Engineer: The target is a polymerase beta nucleotidyltransferase domain-containing protein from the Microgenomates group.

Target sequence: MTTIVQNIIPVLEKYGVKKASLFGSYARGTQDQQSDVDILIDPPAGMGIKIVHLQRDLEATLQKKVDVVSYNGISRYMKNNIMSNQVSIL

Starting binder sequence: MSDYELFKQQLYRIYRPEVVDRFVELLKAGELSDEQIDRFVNELDEIFGGVDKAEFVELVRSN

Predicted structure:
């Protein structure tokens, strides 16, 4: 379980991300081999479109589909669910 | 996937797909005012930590 987090953190730090959490199945502990890795980030200043480069690097590192979501881009409905079920990793 | 396609998937998470697709269509056609583009880009700037208008417009129009 901690191995995936250990691999995520250096990539996030490369992009200047200082706050991140897992959400979805990895946060709940219900993941299987086919599960996406869902990561919630606070994007640093200047990230912008580069969020997609971060997503690609995470996918390459983890060899899994990764969804990267900004804290500021969660819909009101999704925000309540994600915020109550997230696990801080950075 | 291309940067454009991945970034458009980010937008689909925030806005309804038909709203995103219509905005993109009008932007490519040159049918949006500067104020309309600015309003949308300002929302993206808040969400993604610094979206540059010219970079965003070029990303859309080159794809």
């Amino acid at each position: 379980m901690t191995t995936i987090v250990q691999n995520i953190i250096p990539v996030l730090e490369k992009y200047g991300v200082k706050k991140a959490s897992l959400f979805g199945s990895y946060a709940r502990g219900t993941q299987d081999q086919q599960s996406d890795v869902d990561i919630l980030i606070d994007p640093p200043a200047g990230m912008g479109i580069k969020i997609v480069h971060l997503q690609r690097d995470l996918e390459a590192t983890l060899q899994k589909k990764v969804d990267v979501v900004s804290y500021n881009g969660i819909s009101r409905y999704m925000k309540n669910n994600i915020m109550s079920n997230q696990v801080s990793i950075l | 996937m291309s940067d454009y396609e991945l970034f458009k998937q980010q937008l689909y998470r925030i806005y309804r797909p038909e709203v995103v697709d219509r905005f993109v269509e009008l932007l490519k056609a040159g049918e949006l005012s500067d104020e309309q583009i600015d309003r949308f880009v300002n929302e993206l700037d808040e969400i993604f930590g610094g979206v540059d208008k010219a970079e965003f417009v070029e990303l859309v129009r080159s794809n």

Analyst: All structures and effects on binding here are computed predictions, not measurements.

Engineer: The first trial is E55F. The binder's E55, in helix 4, rests against target I49. What does a phenylalanine do there?

Analyst: It is expected to reduce affinity, so the starting design remains the baseline. The ring still meets target I49, but binder V51 loses contact with target G48. The added bulk may disturb the neighbouring binder loop without finding a new partner.

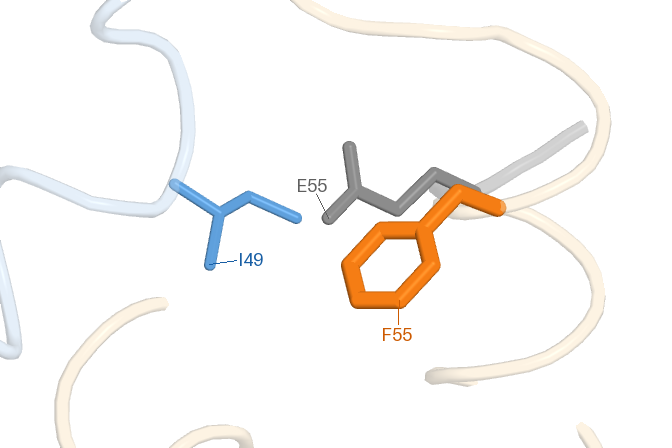
E55F beside target I49, with the old side chain in gray, the new one in orange and the target in blue. Only one of the repeated predictions is pictured each time, with dashes for its possible hydrogen bonds; the text follows the consensus of the predictions, so the two can differ.

Engineer: What about S2F? That serine, near the binder's N-terminus, only grazes target R56.

Analyst: Predicted binding is greatly reduced, and the replacement is dropped. The variant cannot be placed reliably on the target, and the serine's marginal contact does not explain so large an effect.

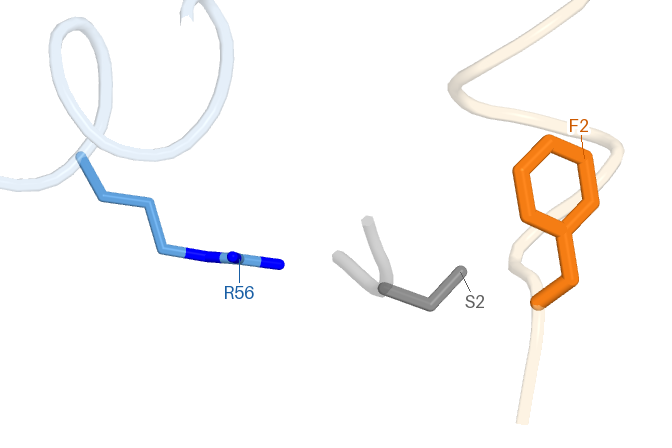
S2F near target R56, with the variant overlaid on the baseline's pose.

Engineer: Next is R13K+I14H+V51M. In binder helix 1, R13 forms a salt bridge with target D67 and touches V69, while I14 lies against target G73. Binder V51, in a loop, meets target G48.

Analyst: This combination comes out ahead in the prediction and becomes the baseline. K13 keeps the arginine's contacts, H14 hydrogen-bonds to the backbone of target G73, and M51 reaches target I49 as well as G48. Binder G49 gives up its backbone bond to target M47. A polar partner for exposed backbone and a longer nonpolar side chain could both help, but their contributions cannot be separated.

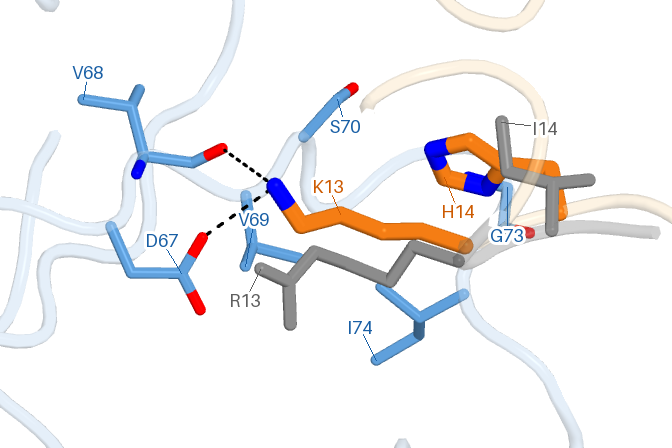
R13K and I14H with target D67, V69, G73 and their neighbours.

Engineer: How does D3W+L6E+G50A fare? Binder D3 touches target V52, hydrogen-bonds to H53 and pairs with the charge of R56. Binder L6 leans on target V52 and R56, and binder G50 shares a backbone hydrogen bond with target G48.

Analyst: It is predicted to be strongly deleterious, so the baseline stands. W3 spreads over target I49, V52, H53 and R56, E6 takes over the salt bridge, and A50 touches target G46 but lacks the glycine's backbone bond. Despite new hydrogen bonds to target Q55, binder F7, K13 and M51 lose their contacts with target I51, V69 and G48, respectively. The new interactions may come at the expense of the central fit.

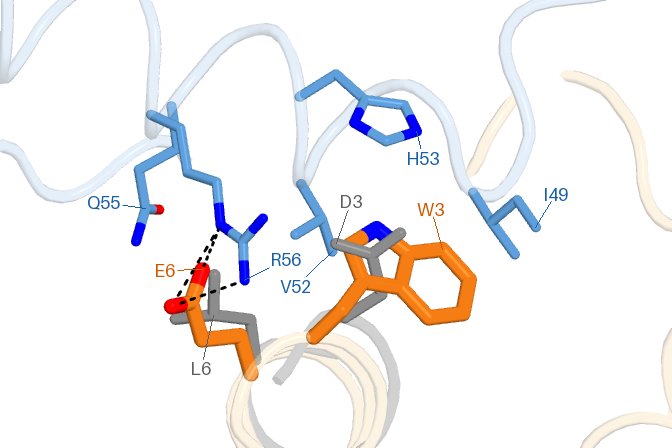
D3W and L6E with target I49, V52, H53, Q55 and R56.

Engineer: And Q9R? This glutamine in binder helix 1 has no consistent partner on the target.

Analyst: Predicted binding is essentially unchanged, and the baseline keeps Q9. Arginine finds no lasting contact either, which probably explains why the exchange matters so little.

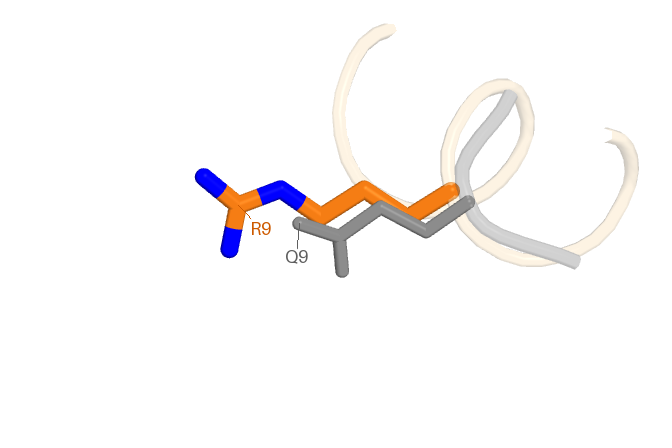
Q9R, with no target residue near enough to be drawn.

Engineer: Then comes Q10I+E46R. Binder Q10, in helix 1, contacts target I51 and hydrogen-bonds to the backbone of V68. Binder E46, in helix 3, bonds to target N72 through its own backbone.

Analyst: The pair is expected to enhance affinity, and both replacements are carried forward. I10 gives up the hydrogen bond but nestles against target I51, V52 and Q55, while R46 keeps the backbone link. Binder H14 shifts its hydrogen bond from target G73 to S70, binder D3 loses its bond to target H53, and binder F7 leaves target I49. Isoleucine plausibly suits this largely nonpolar patch, although the charge reversal at position 46 may also contribute.

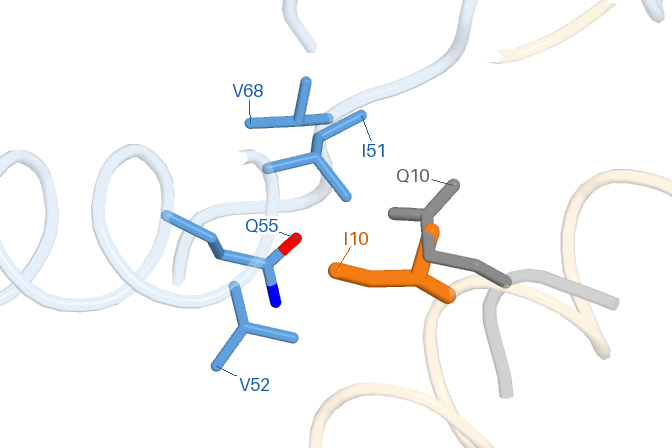
Q10I among target I51, V52, Q55 and V68.

Engineer: Binder E55 still sits against target I49. What happens with E55Y?

Analyst: That variant comes out behind in the prediction, so glutamate stays. The tyrosine touches target I49, and binder F7 regains it, but binder M51 and L59 both lose it. The backbone bond from binder G50 to target G48 also goes. As with phenylalanine, an aromatic ring here seems to unsettle the nearby loop.

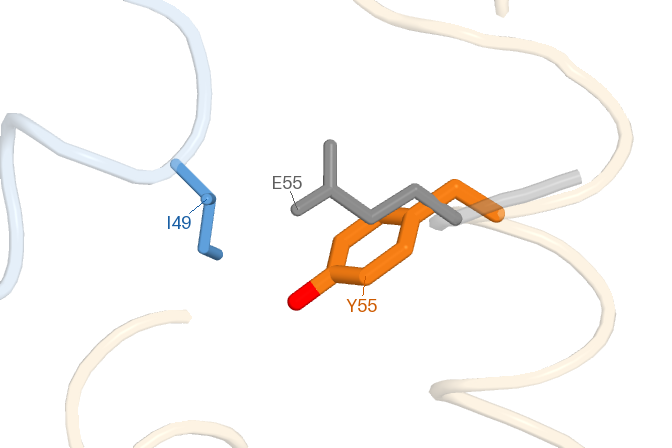
E55Y next to target I49.

Engineer: What does R46W do? The binder's arginine reaches target N72 through a backbone hydrogen bond.

Analyst: Predicted binding is reduced, and R46 is retained. Tryptophan preserves that bond and even adds contact with target N72, so the interface offers no clear reason for the decline.

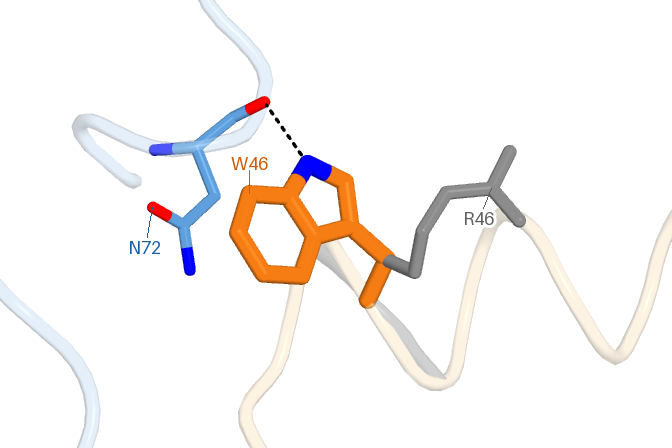
R46W beside target N72.

Engineer: Consider K13V+F56K. Binder K13 lies against target D67 and forms a salt bridge with it, while binder F56, in helix 4, just brushes target I49.

Analyst: Together they are expected to reduce affinity sharply, and neither is kept. No dependable bound arrangement emerges. Valine cannot make the salt bridge, and lysine in place of a phenylalanine might weaken the binder's own core, so either could be responsible.

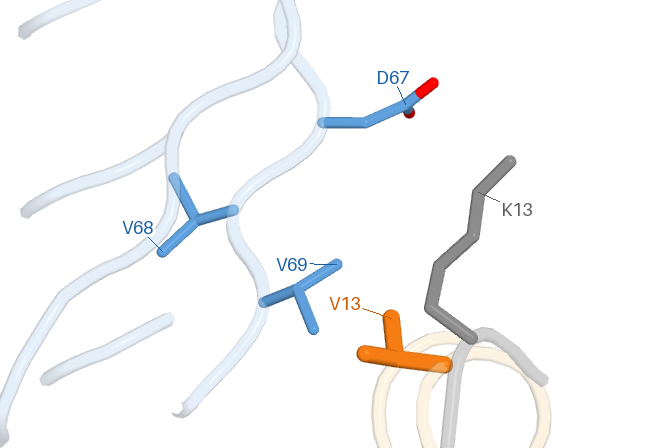
K13V superimposed on the baseline's pose, near target D67, V68 and V69.

Engineer: How about F48Q alone? Binder F48, in helix 3, covers target G48 and I51, and its backbone hydrogen-bonds to that of G48.

Analyst: It falls far behind in the prediction, leaving the baseline as it is. The binder's position on the target becomes uncertain. Glutamine could in principle make the same backbone bond, which suggests that the large nonpolar side chain is what matters. A target glycine leaves an open surface on which a ring can lie.

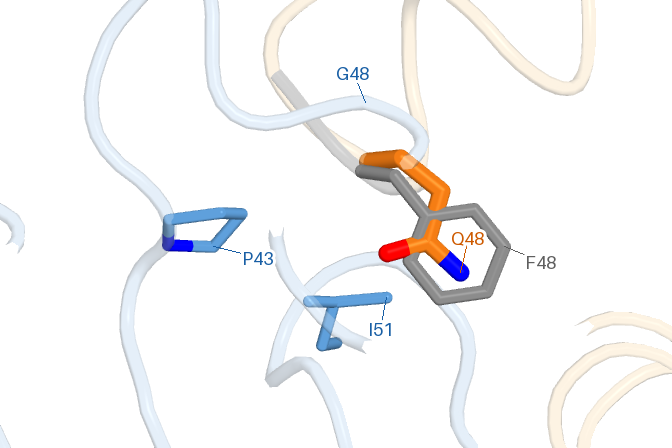
F48Q with target P43, G48 and I51.

Engineer: The next trial is S2E+I47Q+F48L. Binder S2 skims target R56, and binder F48 sits over target G48 and I51. Binder I47 touches target G73, and its backbone bonds to target S70.

Analyst: Predicted binding drops steeply, and the set is discarded. Here too there is no trustworthy pose to read contacts from. Altering adjacent hydrophobic residues may loosen the hold of helix 3, but the loss cannot be assigned to any one replacement.

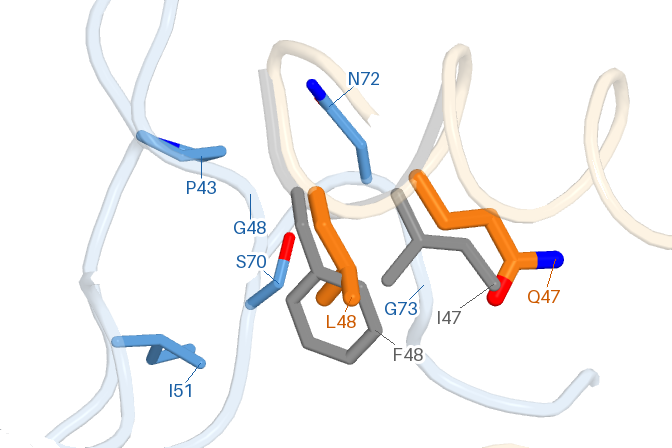
F48L and I47Q with target G48, I51, S70, N72 and G73.

Engineer: What about K13Y? In the baseline, the binder's lysine still has its contact and salt bridge with target D67.

Analyst: This replacement is predicted to be beneficial and joins the baseline. Y13 hydrogen-bonds to target D67, lies against F23, D67, V69 and M78, and makes a backbone-to-backbone bond with target S75. Binder H14 gains bonds to the backbone of target N72 and G73 while leaving V69, and binder I10 loses target V52 and Q55. Tyrosine probably makes up for the salt bridge by keeping a polar link to the aspartate while its ring covers nonpolar surface that lysine leaves unused.

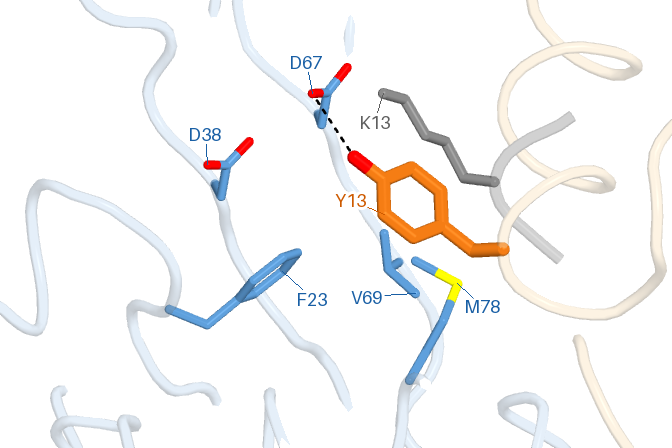
K13Y among target F23, D38, D67, V69 and M78.

Engineer: Now take F7Y+Y13H. Binder F7, in helix 1, contacts target I49, I51 and V52, and binder Y13 has the network you just described.

Analyst: A large loss of affinity is expected, so F7 and Y13 remain. Y7 keeps target I51 and V52 but loses I49. H13 touches only target D67 and V69, without the tyrosine's hydrogen bonds, and binder H14 loses its links to target N72 and I74. Histidine may be too short for this site, and a hydroxyl at position 7 may suit its oily surroundings poorly. The trial does not distinguish the two.

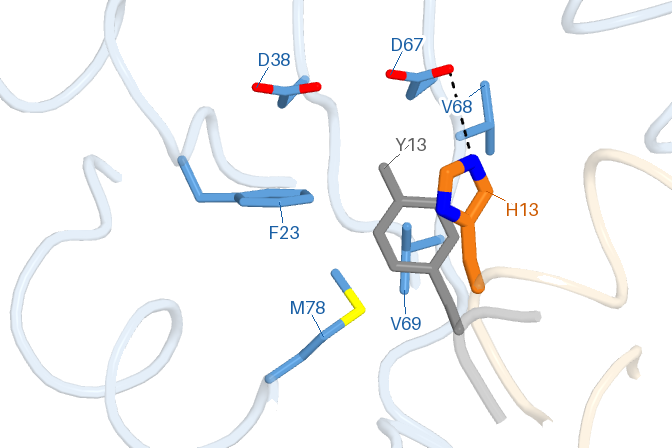
Y13H with target F23, D67, V69, M78 and nearby residues.

Engineer: And M1Y+I10Q+F48S? The backbone of binder M1 bonds to target R56, binder I10 touches target I51, and binder F48 rests on target G48 and I51.

Analyst: The combination is predicted to be highly deleterious and is set aside. It yields no well-defined complex. Removing hydrophobic cover from target I51 is a plausible cause, in line with F48Q, though the other replacements prevent blaming serine alone.

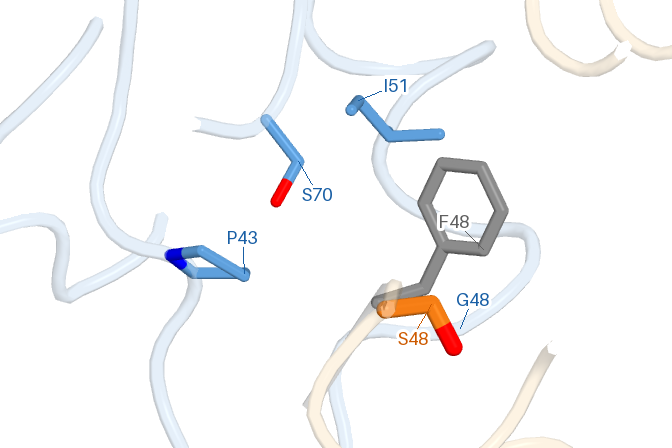
F48S near target P43, G48, I51 and S70.

Engineer: What is the result of Y12F+I47L+F48L? Binder Y12 makes only glancing contact with target M78. Binder I47 now touches target N72 and keeps its backbone bond to S70, and binder F48 is as before.

Analyst: Predicted binding is much reduced, and none of them is adopted. F12 has no persistent contact. Both leucines keep the backbone bonds, with L47 against target S70 and G73, and L48 still on target G48 and I51. However, binder F7 loses target I51, and binder Y13 loses target F23 and the bond to S75. Even these conservative changes may shift how helix 1 is seated, suggesting that shape matters as well as hydrophobicity.

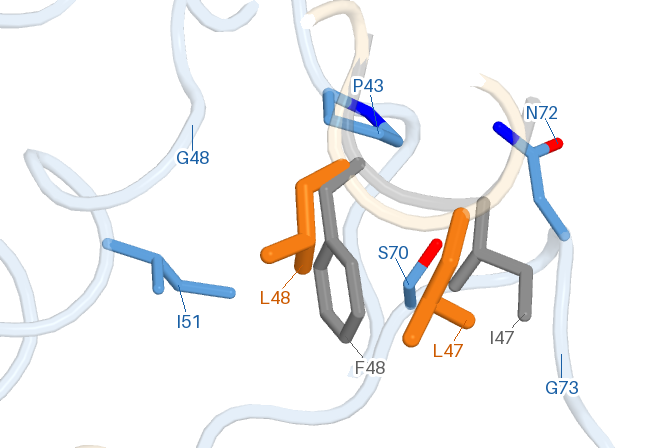
F48L and I47L with target G48, I51, S70, N72 and G73.

Engineer: How does F7V compare? The binder's phenylalanine spans target I49, I51 and V52.

Analyst: It comes out far behind in the prediction, and the baseline holds. Valine scarcely reaches target I49 and V52, and binder I47 loses target N72. Although it is nonpolar, valine is probably too small to bridge this cluster.

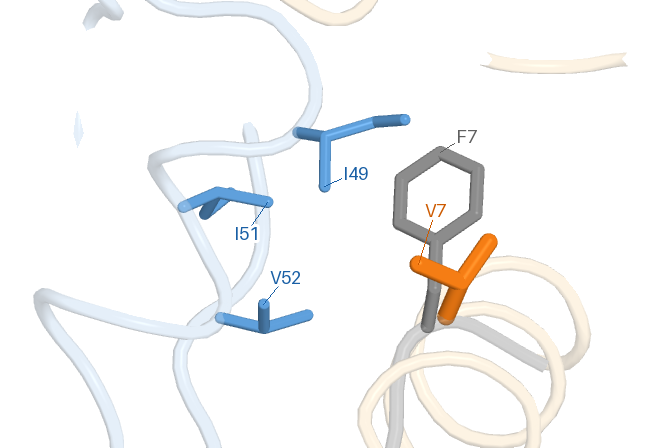
F7V facing target I49, I51 and V52.

Engineer: What about G49F? This glycine, in the binder loop after helix 3, shares a backbone hydrogen bond with target G46.

Analyst: It is expected to reduce affinity greatly, so glycine stays. F49 contacts target P43, P44 and N72, and its backbone bonds to target G46, M47 and G48. Elsewhere, binder I10 regains target V52 and Q55, but binder Y13 loses its bond to target S75, and binder H14 loses contact with target S70 and its bond to N72. The ring may gain its local contacts by pulling positions 13 and 14 out of place, or the loop may need glycine's flexibility.

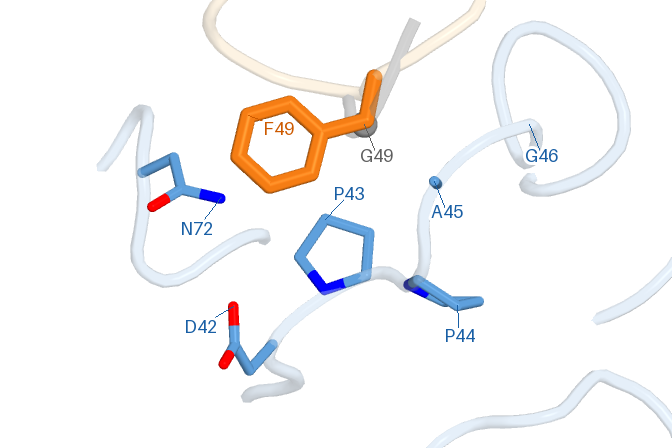
G49F beside target P43, P44, G46 and N72.

Engineer: Which design is best overall?

Analyst: The one carrying Q10I+R13Y+I14H+E46R+V51M relative to the start. Its predicted binding is greatly improved, and its interface is modelled with confidence.

Final sequence: MSDYELFKQILYYHYRPEVVDRFVELLKAGELSDEQIDRFVNELDRIFGGMDKAEFVELVRSN

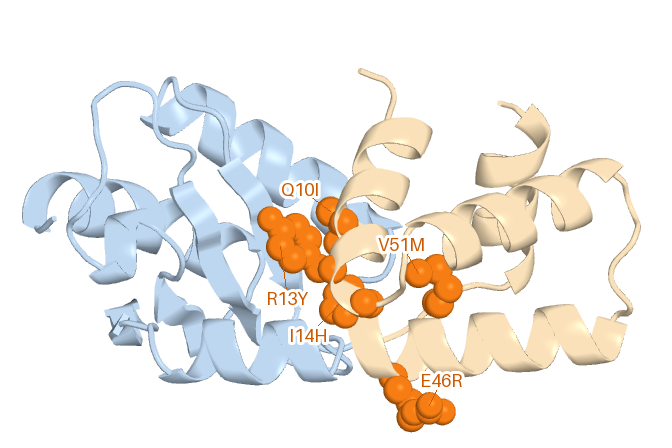
The whole final complex, with the target in pale blue, the binder in pale orange and the side chains that differ from the start as orange spheres.

Engineer: So what does this target want from a binder?

Analyst: The predictions favor broad nonpolar cover for target G48, I49, I51 and V52. Phenylalanines at binder positions 7 and 48 have the clearest support from single replacements. Binder I10 and M51 add to that cover, though each arrives alongside other changes.

They also favor tyrosine at binder position 13, which bonds to target D67 while covering F23, V69 and M78. Beside it, binder H14 supplies hydrogen bonds to the backbone of target N72 and G73. Binder residues 47 to 50 attach through their own backbone, with glycine at 49 and 50, and binder D3 pairs with target R56.

The predictions argue against a small side chain at binder position 7, a polar one at 48, and the aromatic replacements tried at 2, 46, 49 and 55. Above all, they discourage gaining local contacts at the cost of those made by binder F7, Y13, H14 and the loop after helix 3.